User: A glutamine on a helix of the target, a TraK C-terminal domain-containing protein from Pseudomonadota, hydrogen-bonds to both a backbone group and a side chain of this 64-residue minibinder.

Target: MKTQRRAFLHSVAAACLAAFCVSVQAEPDLLQPDEAFRVSARRVDARVVELEYTVSYQRRIKDLMLVMADDELKDSVETIPVNKEVPLWKEGRLILVAKYMDGEVVGEKYRLTNVSPSEMLLVEQELYRRGVRAIAVEHHTLMQGDGTDIYIVRERKDNE

Starting binder: MKIREIFSEKEATKESAIEIAKIENMDIEIVPEENEDFKGQLAILKLLDDDGKEIGKYILPLKK

What surrounds it?

Reply: That is target Q58. Its helix also presents L51, V55, R59, K62 and M65, while a strand offers backbone hydrogen bonds at R133 and I135. All structures and outcomes here are computed, not measured.

User: Binder R4 has no steady contact, and S16 rests on target T54. Is R4N+S16E predicted to be a poorer binder than the start?

Reply: No, a better one, and it becomes the running best. In a shifted pose, N4 stays free, while E16 reaches target L51 and hydrogen-bonds to T54 despite the nearby negative E50. That reach may help, though neither change is isolated.

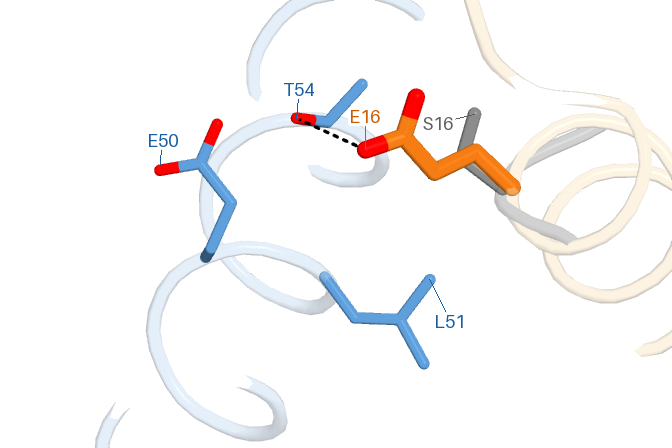
S16E beside target E50, L51 and T54, with the old side chain gray, the new one orange and target residues blue. Dashes in these pictures mark polar contacts in a single prediction; only those that persist from model to model count as bonds in the text.

User: Binder K10 touches target Y57 and bonds to Q58 through its backbone; N25 has no steady partner. Is K10L+N25A a help, a hindrance or neither?

Reply: Neither, by prediction, so it is not kept. L10 meets target T54 in a different pose.

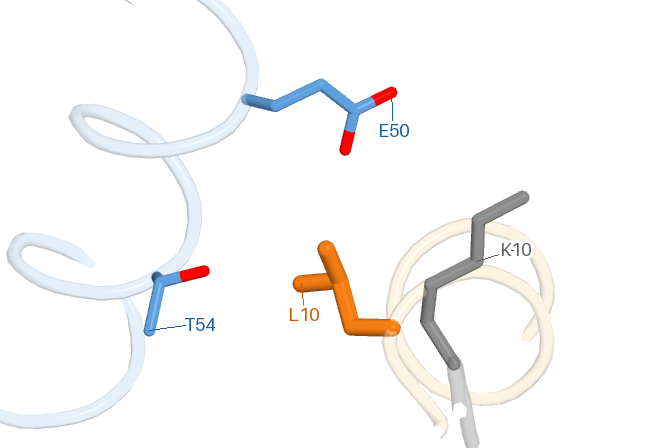
K10L with target E50 and T54.

User: Binder E15 grazes target L51, and L47 lies against K62. Could E15L+L47Q cost some grip?

Reply: Yes, the predicted grip loosens greatly. No reliable pose emerges, so contacts cannot explain the loss.

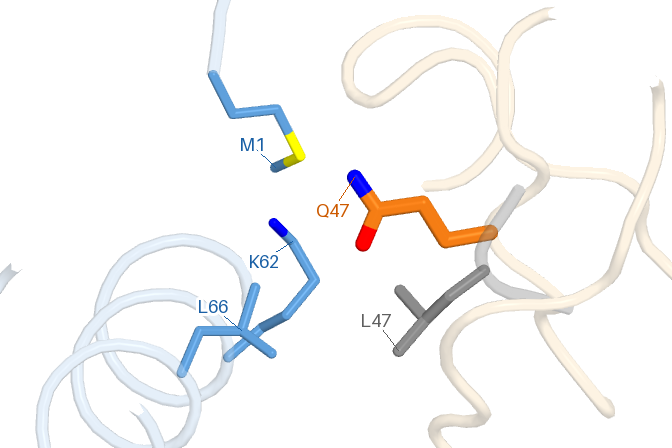
L47Q laid onto the earlier pose, with target M1, K62 and L66.

User: Binder F7 touches target E124 and pairs backbones with I135; E19 rests on V55. Is F7Y+E19N a poorer binder than the running best?

Reply: Yes, it is predicted to be poorer. The pose shifts and Y7 keeps both contacts, but N19 only brushes target L51 and V55, perhaps because it is too short.

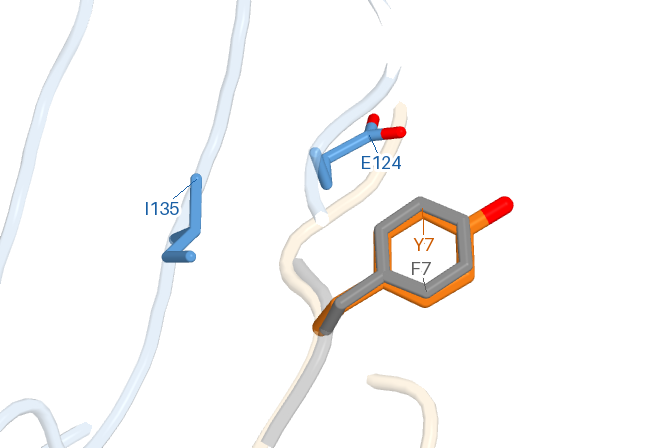
F7Y with target E124 and I135.

User: Binder E16 contacts target L51 and T54, while D50 has no lasting contact. What is your verdict on E16V+D50G?

Reply: No real predicted difference, so the running best stands. In a shifted pose, V16 lies against target L51, T54 and V55, and G50 stays free. Added nonpolar contact may offset the lost hydrogen bond to T54.

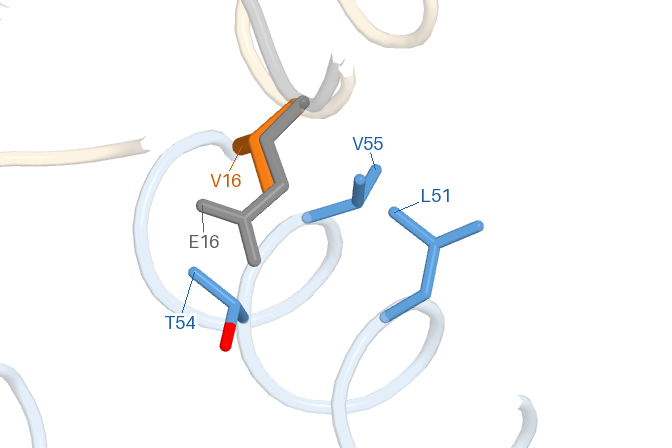
E16V with target L51, T54 and V55.

User: Binder E11 skims target Q58, and K22 has no steady partner. Could E11L+K22R loosen the grip?

Reply: No, the modelled grip stays as before, and neither change is kept. The pose differs, but neither new side chain settles on the target.

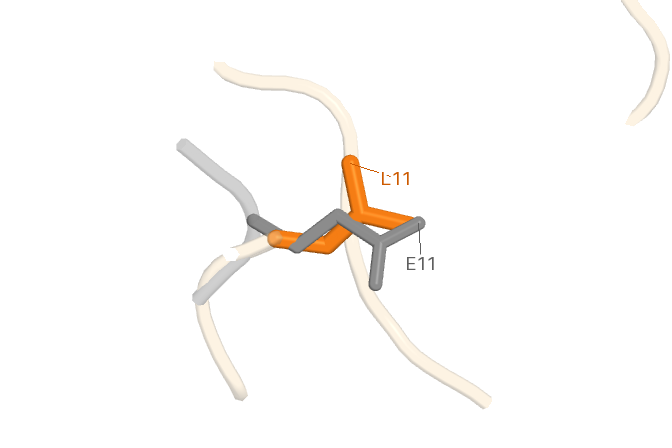
E11L, with no target residue close enough to draw.

User: Back to binder F7, on target E124 and I135, and binder E19, on V55. Is F7Y+E19K a poorer binder?

Reply: No, it is predicted to be better and becomes the running best. Y7 keeps the same contacts, and K19 spans target L51 and V55. Binder E16 gains V55, leaves E50 and loses its T54 hydrogen bond. Since F7Y+E19N also carries tyrosine, lysine is what separates the two, probably by laying its long hydrocarbon stem across that nonpolar patch.

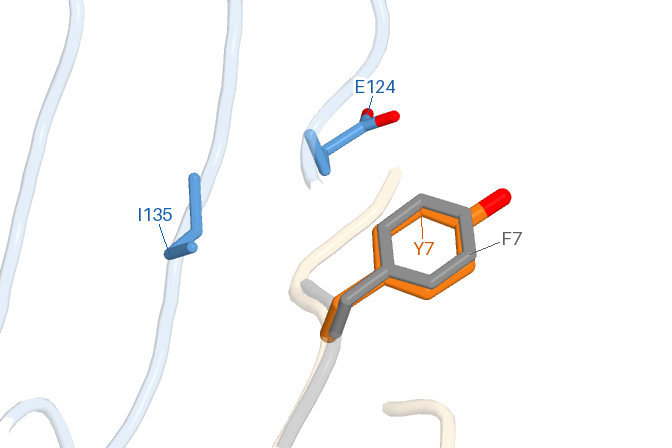
F7Y beside target E124 and I135.

User: With binder K19 on target L51 and V55, does K19D help, hinder or do neither?

Reply: It is a large predicted hindrance. D19 scarcely reaches either residue, and binder E16 loses V55. Aspartate is short like asparagine, which supports a need for length; its charge may also matter.

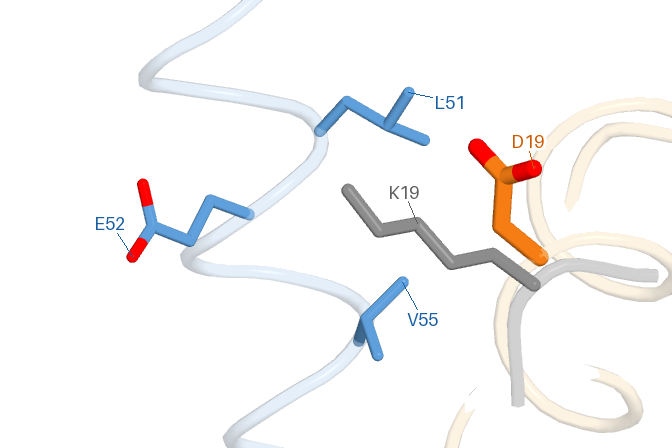
K19D with target L51, E52 and V55.

User: Binder I20, on the same helix, touches target V55 and Q58. Could I20F cost some grip?

Reply: No, the predicted grip tightens greatly, making this the running best. F20 covers target V55, Q58, R59 and K62. The broad ring plausibly lies across their hydrocarbon portions, outweighing contacts lost by binder E16 and I23.

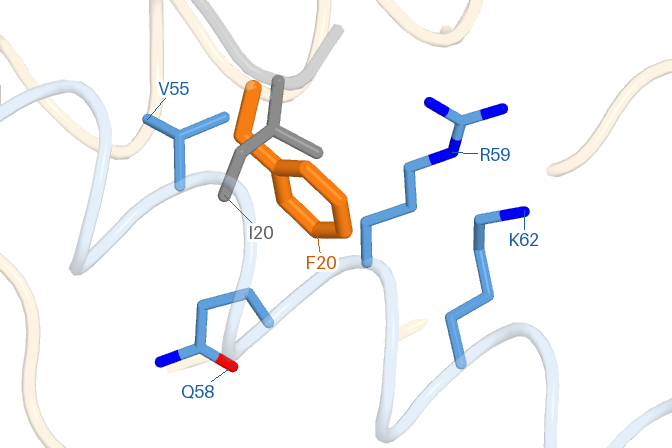
I20F with target V55, Q58, R59 and K62.

User: Binder E15 now rests on target L51. Is E15I a poorer binder?

Reply: Yes, far poorer in the prediction. The pose is different, and I15 has no steady contact. A side chain branched near the backbone may suit this helical position badly, though the contacts do not establish that.

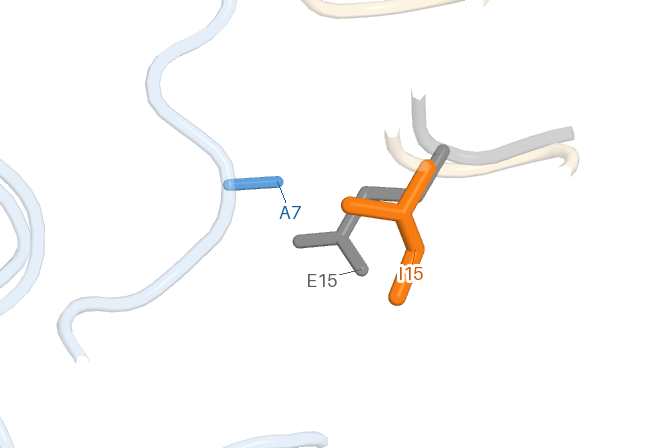
E15I with target A7.

User: Binder M1 touches target L66, and L60, on a strand, touches Q58. What is your verdict on M1L+L60I?

Reply: A large hindrance to modelled binding. As the pose shifts, L1 moves to target M65, A69 and Y151, while I60 only grazes L51. Binder K2 and E15 also lose contacts. Either change could be responsible.

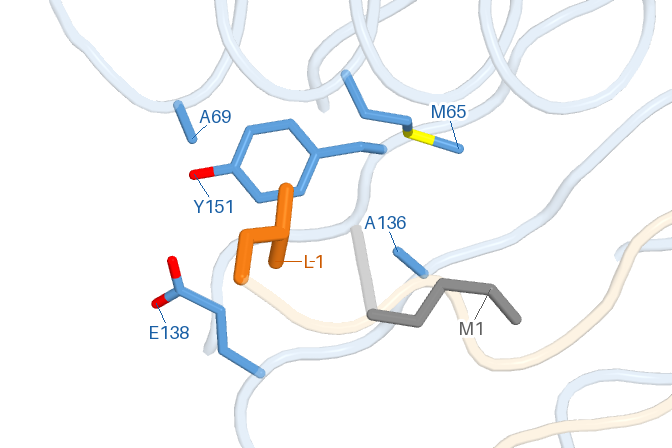
M1L with target M65, A69, A136, E138 and Y151.

User: Binder F20 covers target V55, Q58, R59 and K62. Could F20M weaken the grip?

Reply: No, the expected grip is about the same, and F20 stays. In a shifted pose, M20 gives up V55 but holds the rest. Reaching R59 and K62 may therefore matter more than being aromatic.

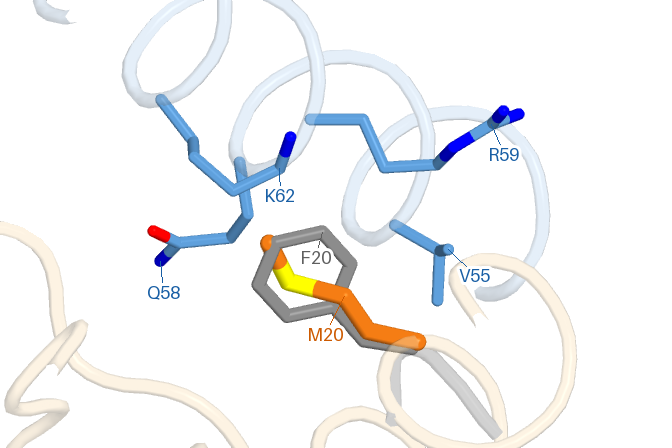
F20M with target V55, Q58, R59 and K62.

User: Binder S8 hydrogen-bonds to target Q58; E9 touches Y128 and V132 and pairs backbones with R133. Is S8H+E9V a poorer binder?

Reply: Yes, it is computed to be far poorer. V9 preserves its contacts, but H8 only brushes the target, and Q58 loses its hydrogen bonds to binder positions 8, 10 and 58. The bulkier histidine may disrupt that network, although it is not tested alone.

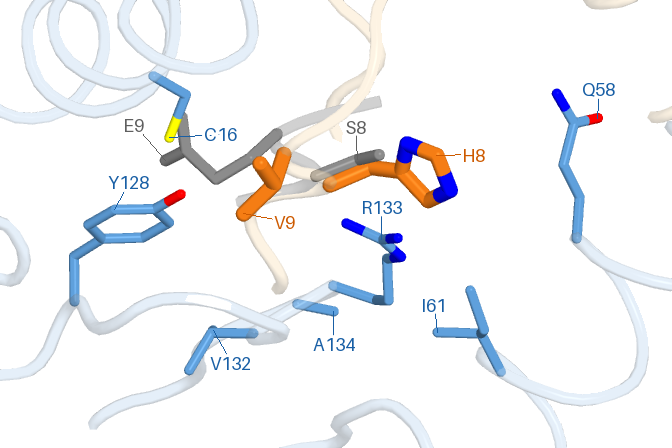
S8H+E9V with target residues including Q58, I61, Y128, V132 and R133.

User: Taking binder E9 alone, on target Y128, V132 and R133, is E9D a help or a hindrance?

Reply: Neither, by prediction, so E9 remains. The pose shifts, and D9 trades Y128 and V132 for a hydrogen bond to target Y57. The backbone bond to R133 survives, which may explain the tolerance.

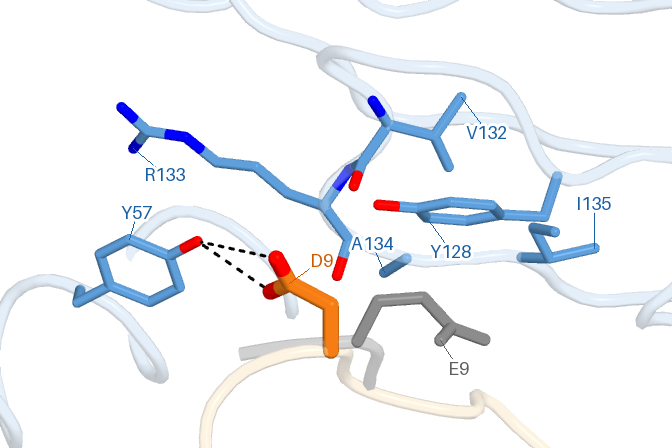
E9D with target Y57, Y128, V132, R133, A134 and I135.

User: Binder Y7 meets target E124 and I135, and E9 pairs with R133. Could Y7K+E9Q cost some grip?

Reply: Yes, the predicted grip loosens. In a different pose, K7 has no steady partner and Q9 hardly reaches R133. Losing both backbone bonds to the target strand is a likely cause.

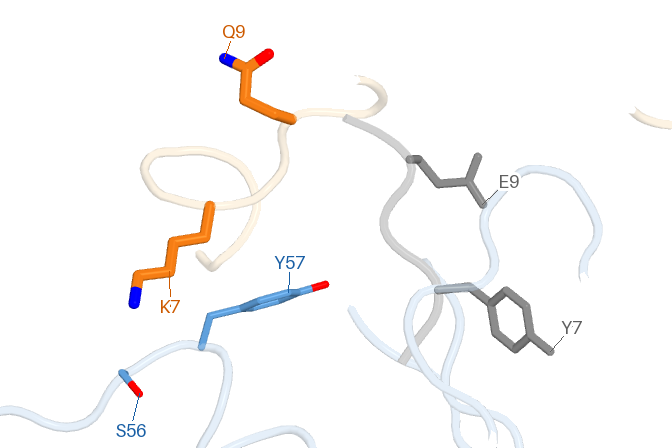
Y7K+E9Q with target S56 and Y57.

User: Binder Y58 hydrogen-bonds to target Q58 and leans on I61 and K62. Is Y58N a poorer binder?

Reply: Yes, far poorer as modelled. N58 still bonds to Q58 in a different pose, but loses I61 and K62. The hydrogen bond apparently cannot substitute for the ring's packing.

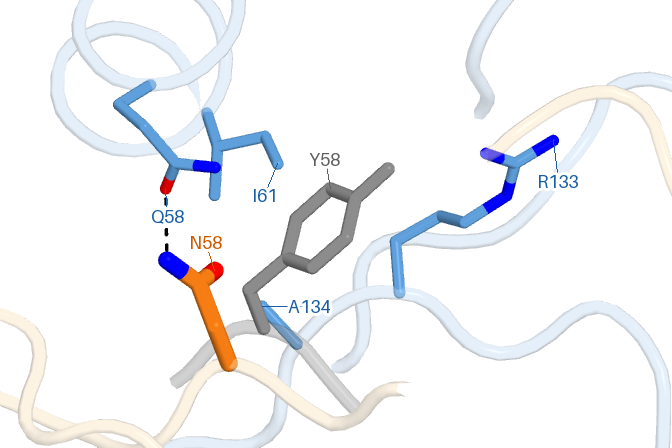
Y58N with target Q58, I61, R133 and A134.

User: And your verdict on Y7I, replacing the binder tyrosine that contacts target E124 and I135?

Reply: A large predicted hindrance. I7 loses both and touches target R133, and in the shifted pose binder E24 loses its salt bridge to R59. Isoleucine generally suits strands, so the missing ring may be what holds this one in place.

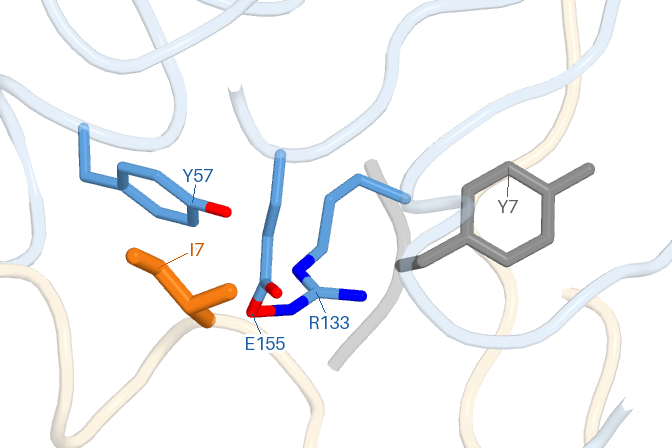
Y7I with target Y57, R133 and E155.

User: Binder I3, in a loop, nestles among target M65, A69, A136 and Y151. Could I3Y loosen the grip?

Reply: No, the computed grip holds steady, and I3 stays. Y3 keeps those contacts and adds hydrogen bonds to the target backbone at M65 and L66. These may only repay the cost of removing water from the polar groups.

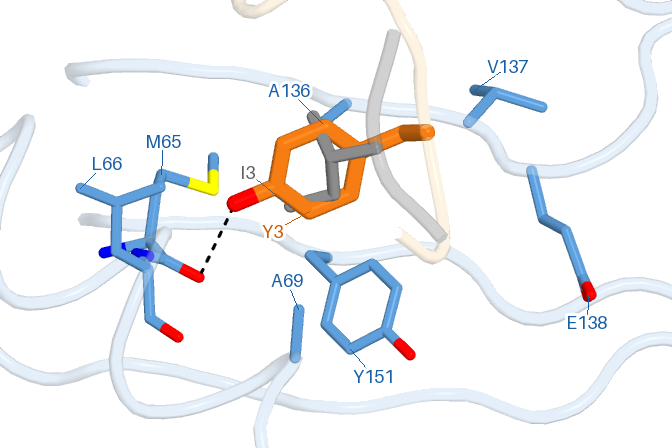
I3Y with target residues including M65, L66, A69, A136 and Y151.

User: Binder E5 skims target I135, A136 and V137, while Y7 holds E124 and I135. Is E5F+Y7N a poorer binder?

Reply: Yes, far poorer by prediction. The pose differs, F5 finds no lasting contact, and N7 merely grazes target R133. This fits a need for a ring at position 7, though E5F may contribute.

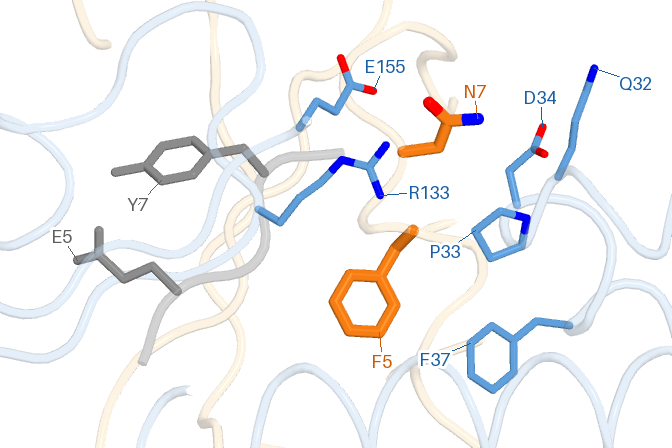
E5F+Y7N with target Q32, P33, D34, F37, R133 and E155.

User: Which design ranks best overall?

Reply: The one carrying R4N+F7Y+S16E+E19K+I20F. It is predicted to bind far better than the start, with a confidently modelled interface.

Its sequence: MKINEIYSEKEATKEEAIKFAKIENMDIEIVPEENEDFKGQLAILKLLDDDGKEIGKYILPLKK

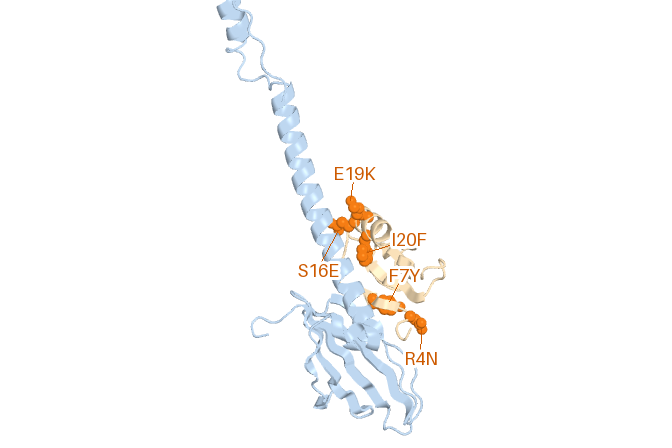
The final complex, with the target pale blue, the binder pale orange and side chains that differ from the start as orange spheres.

User: What does this target want from a binder?

Reply: Along the target helix, the predictions favor reach: phenylalanine or methionine at binder position 20 to cover target Q58, R59 and K62, and lysine at 19 across L51 and V55. Binder E15 also meets L51, and E24 forms salt bridges with R59 and K62. Around target Q58, they favor hydrogen bonds from binder S8 and Y58, with that tyrosine's ring against I61 and K62.

Along the target strand, they favor an aromatic residue at binder position 7 and backbone pairing from positions 7 and 9 to I135 and R133. There is latitude at binder position 9 for glutamate or aspartate, at 16 for glutamate or valine, and at 3 for isoleucine or tyrosine in the nonpolar patch by target M65.

They argue against short polar residues at binder positions 19 and 58, isoleucine at 15, and losing the ring at 7. E15L+L47Q, M1L+L60I and S8H+E9V are also best avoided, though the blame within each pair is unresolved.